Client: The target is a YjgF-like protein from leotiomyceta: MSKATRIPIRTQKAPLPPPFLSQGIVVGDMVFCSGQVGVNPATGKMVEGSIQERTKQILKNLGAVLEAGGSSLQDAVKMNIFLADMNDFAAVNEVYSSFFADPKPARTCVAVKTLPMGTDVEIECAGVVSSVPTRGSRL

The starting nanobody is: QLQLVESGGGLVQAGGSMRLSCAASGFIDKYVMGWHRQAPGKQRELVAKIWQKITLYDDSVKGRFTISRDNTKNTVYLQMNSLKVEDTAVYYCAAHDLKEVVGEDYWGQGTQVTVSS

Structure prediction before any mutation:
Amino acid sequence: MSKATRIPIRTQKAPLPPPFLSQGIVVGDMVFCSGQVGVNPATGKMVEGSIQERTKQILKNLGAVLEAGGSSLQDAVKMNIFLADMNDFAAVNEVYSSFFADPKPARTCVAVKTLPMGTDVEIECAGVVSSVPTRGSRL
Amino acid sequence: QLQLVESGGGLVQAGGSMRLSCAASGFIDKYVMGWHRQAPGKQRELVAKIWQKITLYDDSVKGRFTISRDNTKNTVYLQMNSLKVEDTAVYYCAAHDLKEVVGEDYWGQGTQVTVSS
């Protein structure tokens, strides 16, 4: 294997990571994102209400991390969804389906015993690098 | 702290070619590397950027200029072909940290490119 550089992503447009992980890693032409829960990066708090509202926030958070690495949700190749209760499958899909055009990313969805912060949904993903990341108008 | 030093500028006739080099004091793998230029009396403007294998060019230079990088030499290049008088400017190498919270911009001192008619 070549010694490809692993480049950590850090963006304020997604919840800042704890000290033991990165929001995402760029390596070669891929971006690998840590799992996200429904925390609003502006408030630092879990979004209240329905699982649909938390799912929307998660996808926005993943989109921000992907874009910071030069990818996007539309460049996602794999999405992994973890649910506290599989009875929420339809509710999550209702929101999820509105975020992706064809071709849809590959996907796994499973139920798990517990999730961080006691939440009901977590999503991780990987995407391909397709653009030069921007930091506003500085460059 | 990353230091960037441009070289390769000078005087060239219109229609000619020139290659700029930007030597970095450290690893450049983690930066979006780019070239900007500033003509007299004008604001600095983007010429080209490179991230991984993806390149981006200003419309005014597409097809004439090529940005490339050699991470093993910590060096970025700008191959400039079919030069026009309008390309006359000080050319700056720049590095942009991917991190938004603690990201930094690094700039070289610039190298003068003068295209004569």

Consultant: All the structures and binding outcomes here are predictions, with no experimental measurements behind them.

Client: Numbering sequentially along each chain, the first trial is Lys49Ile in CDR2, where the lysine rests against the target's Val132 and Leu139. I'm curious whether it leaves the target bound more firmly.

Consultant: No, far less firmly, by prediction. No reliable binding pose emerges, so there are no new contacts to describe. The shorter, branched isoleucine may lack lysine's reach. The starting design remains the template, meaning the best design so far.

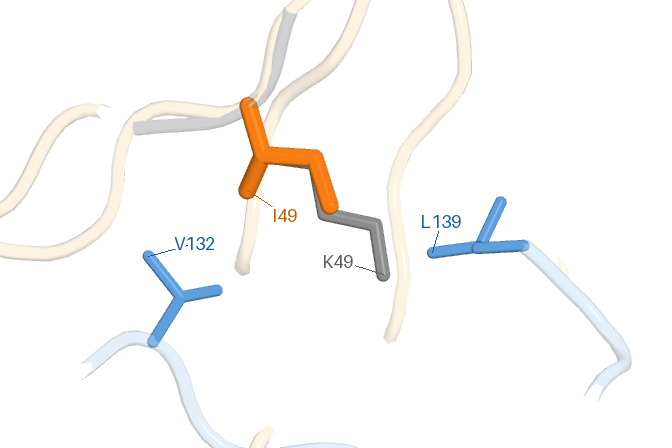
Lys49Ile overlaid on the template's pose near target Val132 and Leu139, with the old side chain gray, the new one orange and target residues blue. The close-ups each come from a single predicted structure, whose polar contacts are dashed; some don't hold up in repeat predictions, and the text doesn't count them.

Client: Ile54 in CDR2 lies along the target's Val129, Ser130 and Ser131. Characterise the effect of Ile54His on binding.

Consultant: Unfavourable: predicted binding suffers badly, and the binder's placement becomes uncertain. A rigid, polar ring probably fits this loop less well than an aliphatic chain.

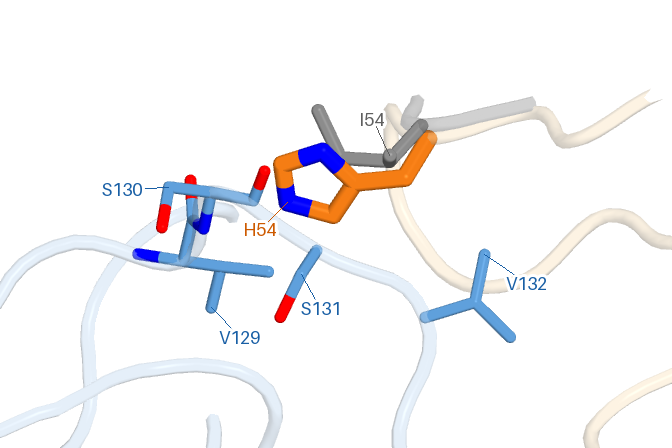
Ile54His overlaid on the template's pose, beside target Val129 through Val132.

Client: Asp97 in CDR3 only grazes the target's Arg135. Does Asp97Ser hurt binding?

Consultant: Yes, it hurts predicted binding severely, leaving no dependable pose. So slight a contact hardly explains that, though the negative charge may attract the arginine from a distance or help shape CDR3.

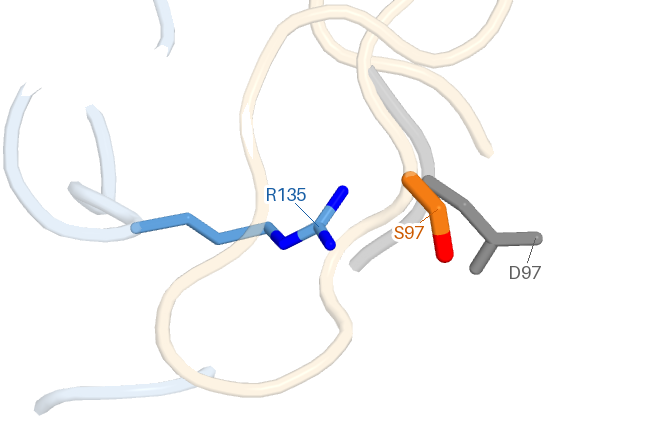
Asp97Ser overlaid on the template's pose, beside target Arg135.

Client: Leu56 in CDR2 just brushes the target's Val132. Does Leu56Val hold the target more firmly than the template does?

Consultant: No, about as firmly, in the prediction. Valine sits against Val132, so either hydrophobic side chain seems adequate here. The template keeps Leu56.

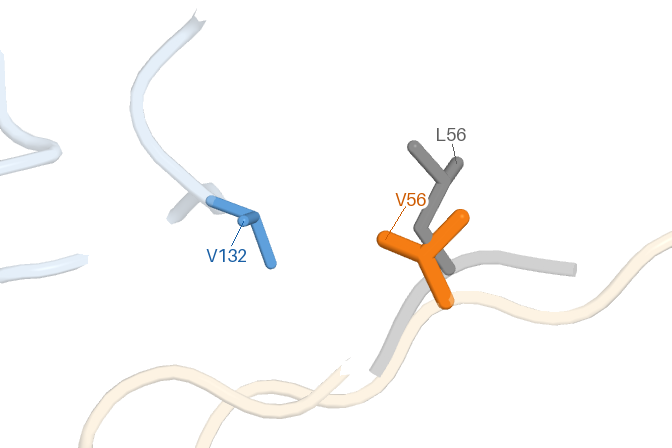
Leu56Val beside target Val132.

Client: Asp105 in CDR3 forms salt bridges with the target's Arg135 and Arg138. How would you characterise Asp105Trp?

Consultant: Unfavourable: modelled binding falls sharply, and no convincing complex results. Tryptophan is bulky and neutral, so the likely cost is the loss of a carboxylate that pairs with both positive side chains.

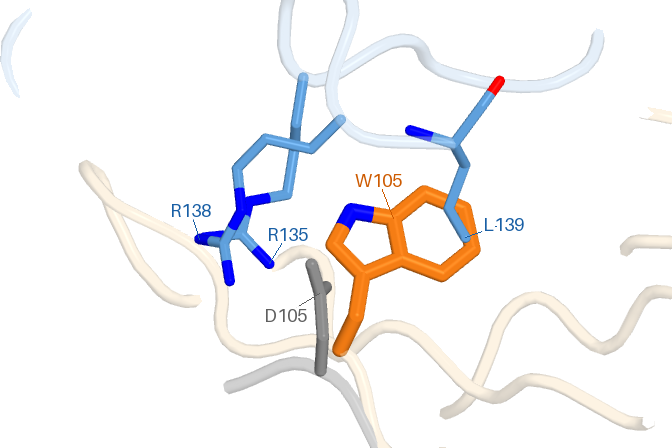
Asp105Trp overlaid on the template's pose, near target Arg135, Arg138 and Leu139.

Client: Back at the binder's Lys49, which touches target Val132 and Leu139, does Lys49Trp hurt binding?

Consultant: Yes, it is predicted to hurt greatly, and the binder cannot be placed with confidence. A broad aromatic ring may not fit where a slender chain does, and it also removes the charge.

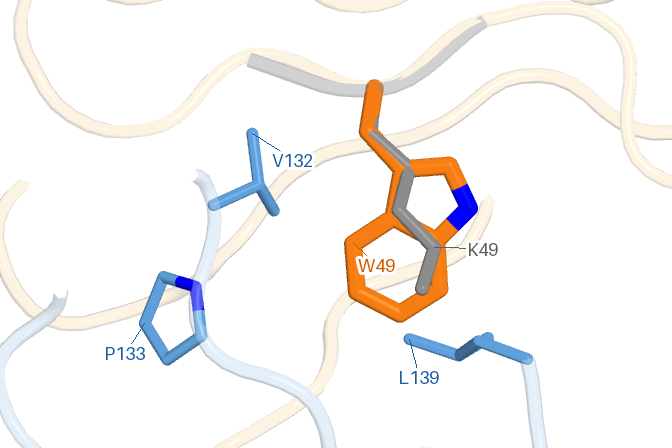
Lys49Trp overlaid on the template's pose, near target Val132, Pro133 and Leu139.

Client: Val32 in CDR1 nestles against the target's Val132 and Pro133. I'd appreciate your insight on whether Val32Lys gives a firmer hold.

Consultant: No, the expected hold is far weaker, with no clear pose. The mutation probably forces a long, charged side chain into a spot suited to a small, nonpolar one.

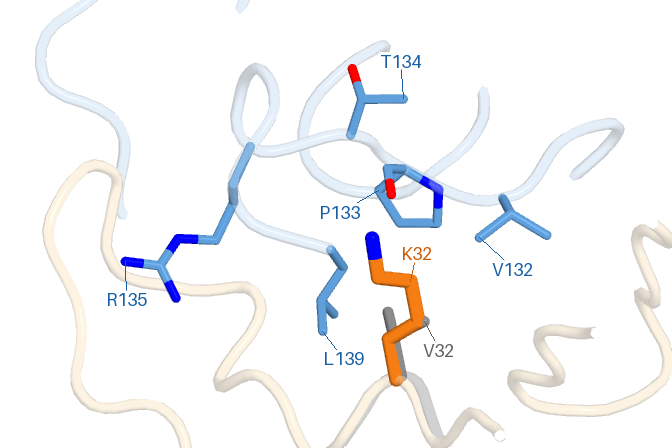
Val32Lys overlaid on the template's pose, near target Val132 through Arg135 and Leu139.

Client: Gln52 in CDR2 contacts Val26, on a strand of the target. Characterise the effect of Gln52Phe.

Consultant: Unfavourable: computed binding suffers heavily, and the arrangement of the complex is uncertain. Although valine is a hydrophobic neighbour, phenylalanine may be too bulky here, and it lacks glutamine's ability to hydrogen bond to nearby backbone.

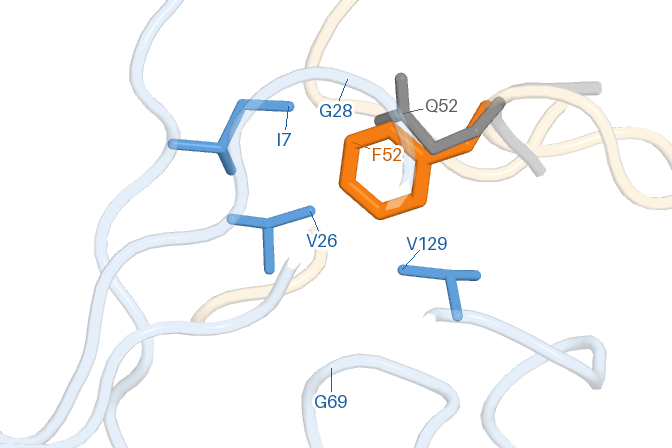
Gln52Phe overlaid on the template's pose, among target Ile7, Val26, Gly28, Gly69 and Val129.

Client: Ala94, at the base of CDR3, has no consistent contact with the target. Does Ala94Ser do any harm?

Consultant: Yes, predicted binding is much worse, with no trustworthy pose. The contacts don't explain this. Possibly the added hydroxyl disturbs the nanobody's own packing beneath the loop.

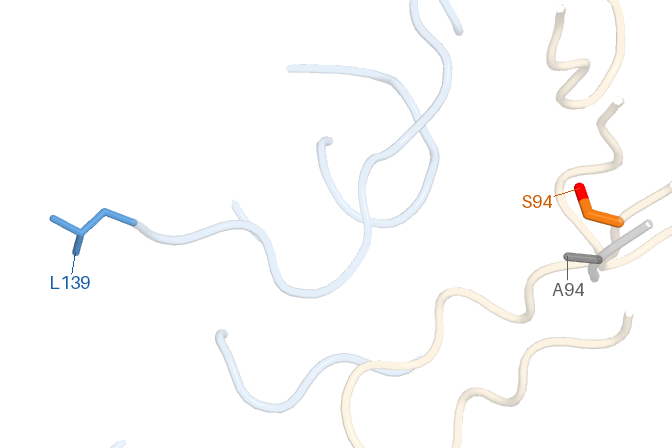
Ala94Ser with target Leu139.

Client: Trp51 in CDR2 touches the target's Ile7, Val26, Val132 and Pro133, and hydrogen bonds to the backbone of its Gly69. Is the target bound more firmly with Trp51Tyr?

Consultant: No, far less firmly, as modelled, and no pose is well supported. Tyrosine is aromatic too, but its smaller ring probably cannot span this hydrophobic patch while placing a hydrogen bond donor where the indole does.

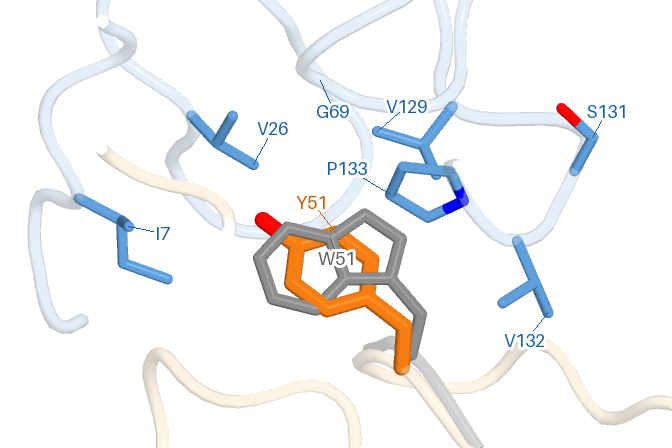
Trp51Tyr overlaid on the template's pose, among target Ile7, Val26, Gly69, Val132 and Pro133.

Client: Thr55 in CDR2 makes only glancing contact with the target's Val132. What is the effect of Thr55Tyr?

Consultant: Unfavourable: predicted binding drops steeply, and the binder's position is unresolved. The old contact offers little explanation, but a large ring might crowd its neighbours or alter the shape of CDR2.

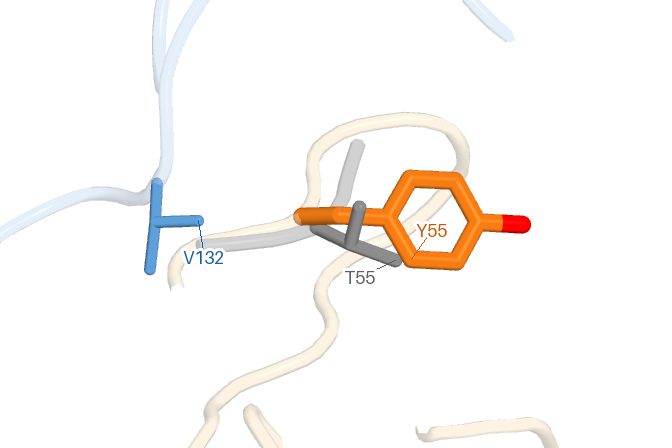
Thr55Tyr overlaid on the template's pose, beside target Val132.

Client: Does Lys49Met, replacing the lysine that lies against target Val132 and Leu139, hurt binding?

Consultant: Yes, the predicted loss is large, again without a reliable pose. Methionine resembles lysine in length and flexibility, yet fares badly, as isoleucine and tryptophan do. That suggests the charged amino group matters, although the target contacts don't show why.

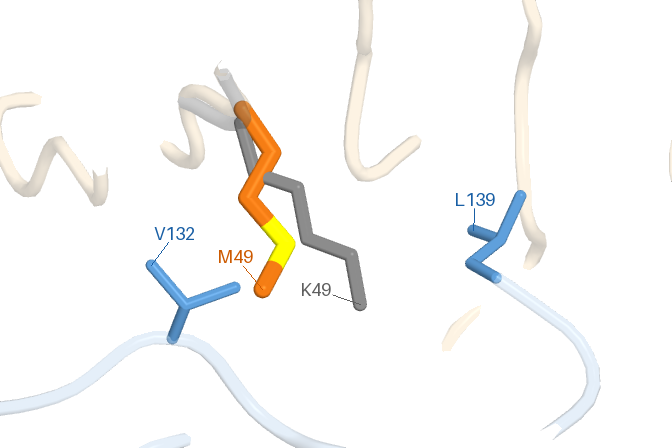
Lys49Met overlaid on the template's pose, near target Val132 and Leu139.

Client: His96 in CDR3 leans on the target's Arg135 and Leu139. I'm curious whether His96Glu binds more firmly than the template.

Consultant: Yes, more firmly, by prediction, so His96Glu enters the template. The glutamate only skims Arg135, so closer packing does not account for the gain. A negative charge may simply suit the surroundings of the target's Arg135 and Arg138, even without a salt bridge.

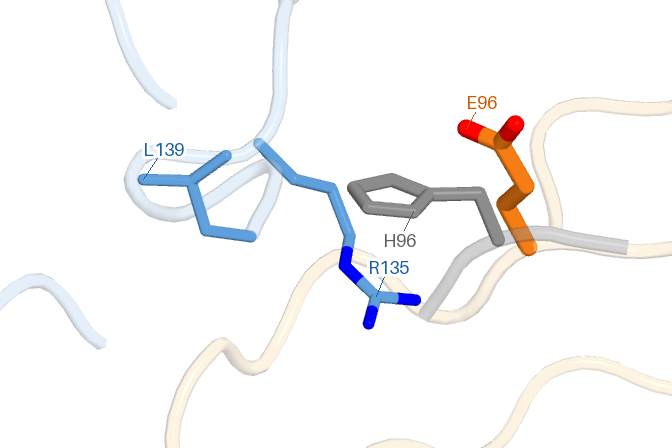
His96Glu near target Arg135 and Leu139.

Client: In this new template, the binder's Asp97 has a backbone hydrogen bond to target Arg135. Characterise the effect of Asp97Trp.

Consultant: Unfavourable: modelled binding suffers, and Asp97 stays. With tryptophan, the hydrogen bond gives way to a marginal contact with Arg135. Both serine and tryptophan do worse than aspartate, which points to its charge or its influence on loop shape more than to size.

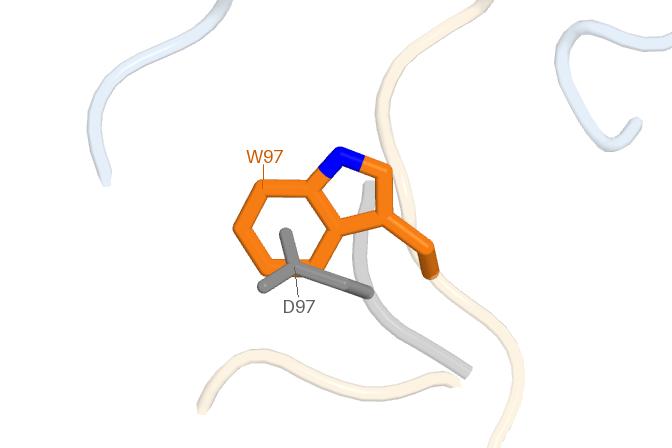
Asp97Trp, with no target residue close enough to be drawn.

Client: Does Ile54Met hurt binding? The binder's isoleucine still lies along target Val129, Ser130 and Ser131.

Consultant: No, it helps predicted binding, and it joins His96Glu in the template. Methionine touches the same residues. Over in CDR3, Lys99 now meets target Arg10, while Glu100 gains a backbone-to-backbone hydrogen bond with that arginine and a hydrogen bond to the backbone of target Gln12. A flexible, unbranched chain may follow the target's surface better than isoleucine or histidine, letting the binder settle elsewhere.

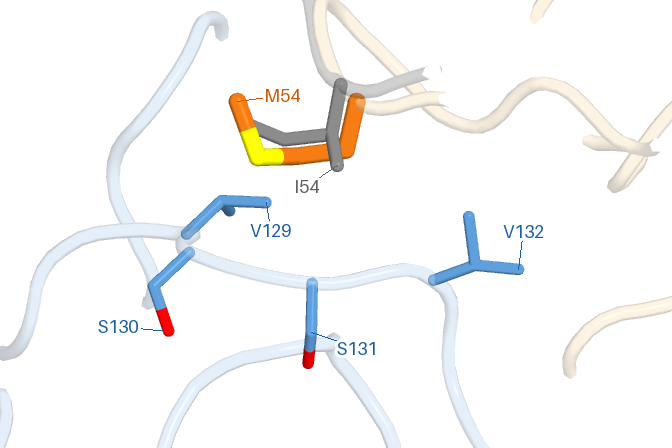
Ile54Met beside target Val129 through Val132.

Client: Val102 in CDR3 rests against the target's Arg10. Does Val102Asp leave the target bound more firmly?

Consultant: Yes, far more firmly, according to the prediction, and the template takes it on. Aspartate forms a salt bridge with Arg10. The binder's Val101 gains a backbone-to-backbone hydrogen bond with the same arginine, while its Leu98 and Lys99 pick up target Ile7 and Pro8, respectively. In exchange, Leu98 leaves target Pro133, and binder Glu100 loses its bond to the Gln12 backbone. The charge pair probably anchors CDR3 along this target loop.

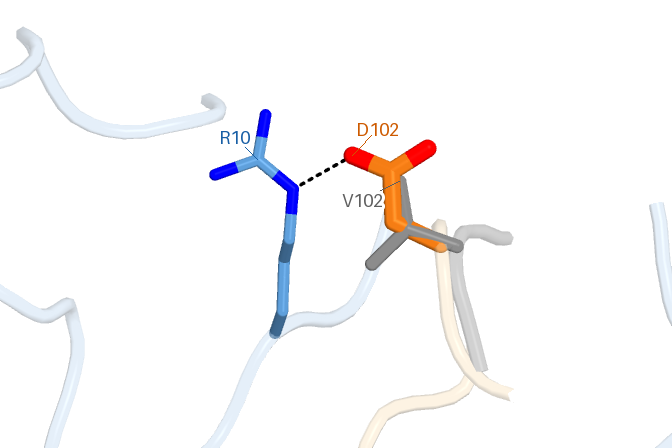
Val102Asp beside target Arg10.

Client: Besides that backbone bond, the binder's Val101 touches target Arg10, Thr11 and Gln12. How would you characterise Val101Glu?

Consultant: Unfavourable: computed binding suffers greatly, so Val101 stays. Glutamate touches and hydrogen bonds to Gln12, but this position loses its backbone bond and its packing with Arg10 and Thr11. Binder Leu98 also loses target Ile7. Valine's compact shape seems to keep the two loops aligned, so being near an arginine is not enough to make an acid useful.

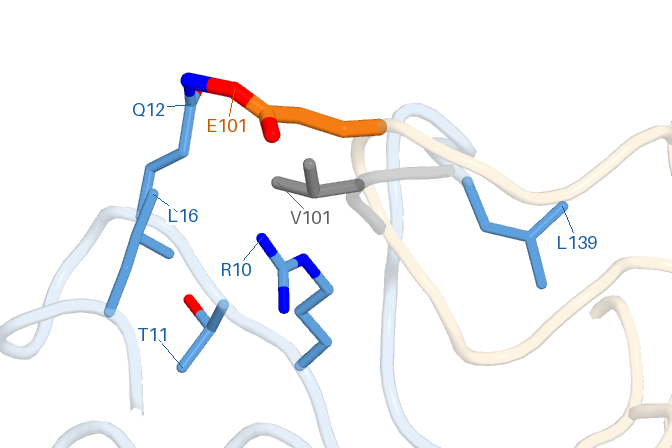
Val101Glu near target Arg10, Thr11 and Gln12.

Client: Which design comes out best overall?

Consultant: The one carrying Ile54Met/His96Glu/Val102Asp, which has a confidently modelled interface and is predicted to bind far better than the start. Its sequence is: QLQLVESGGGLVQAGGSMRLSCAASGFIDKYVMGWHRQAPGKQRELVAKIWQKMTLYDDSVKGRFTISRDNTKNTVYLQMNSLKVEDTAVYYCAAEDLKEVDGEDYWGQGTQVTVSS

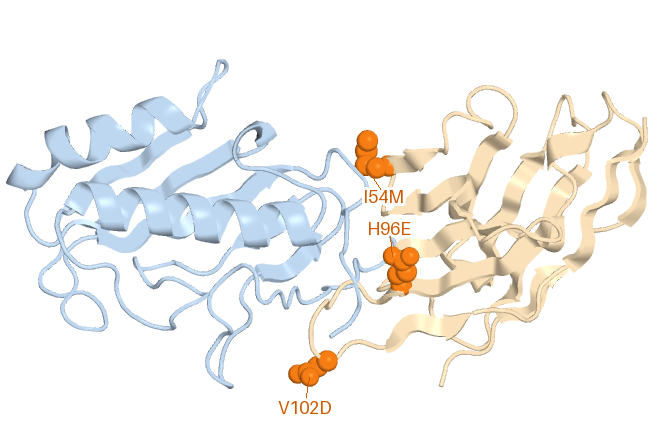
The whole final complex, with the target pale blue, the binder pale orange and the Ile54Met/His96Glu/Val102Asp side chains as orange spheres.

Client: What does this target want from a binder?

Consultant: The predictions favour well-placed acids in CDR3 facing the target's arginines. Binder Asp102 pairs with Arg10, and binder Asp105 with Arg135 and Arg138, while Glu96 and Asp97 probably add supporting charge. A compact valine at 101 is preferred to an acid, apparently keeping the binder's backbone at 100 and 101 bonded to that of Arg10.

They also favour closely fitted nonpolar contacts: the binder's large Trp51 across target Ile7, Val26, Val132 and Pro133, its small Val32 against Pro133, and its flexible Met54 along target Ser130 and Ser131. The binder does best keeping Lys49, as well as Gln52, which in the final design hydrogen bonds to the backbone of target Gly28. Position 56 accepts leucine or valine.

In the binder, the predictions argue against hydrophobic replacements at 49, a smaller ring at 51, lysine at 32, and aromatic rings at 52, 54, 55, 97 or 105. Even Ala94 is better kept than changed to serine, so a residue with no steady target contact is not necessarily free to vary.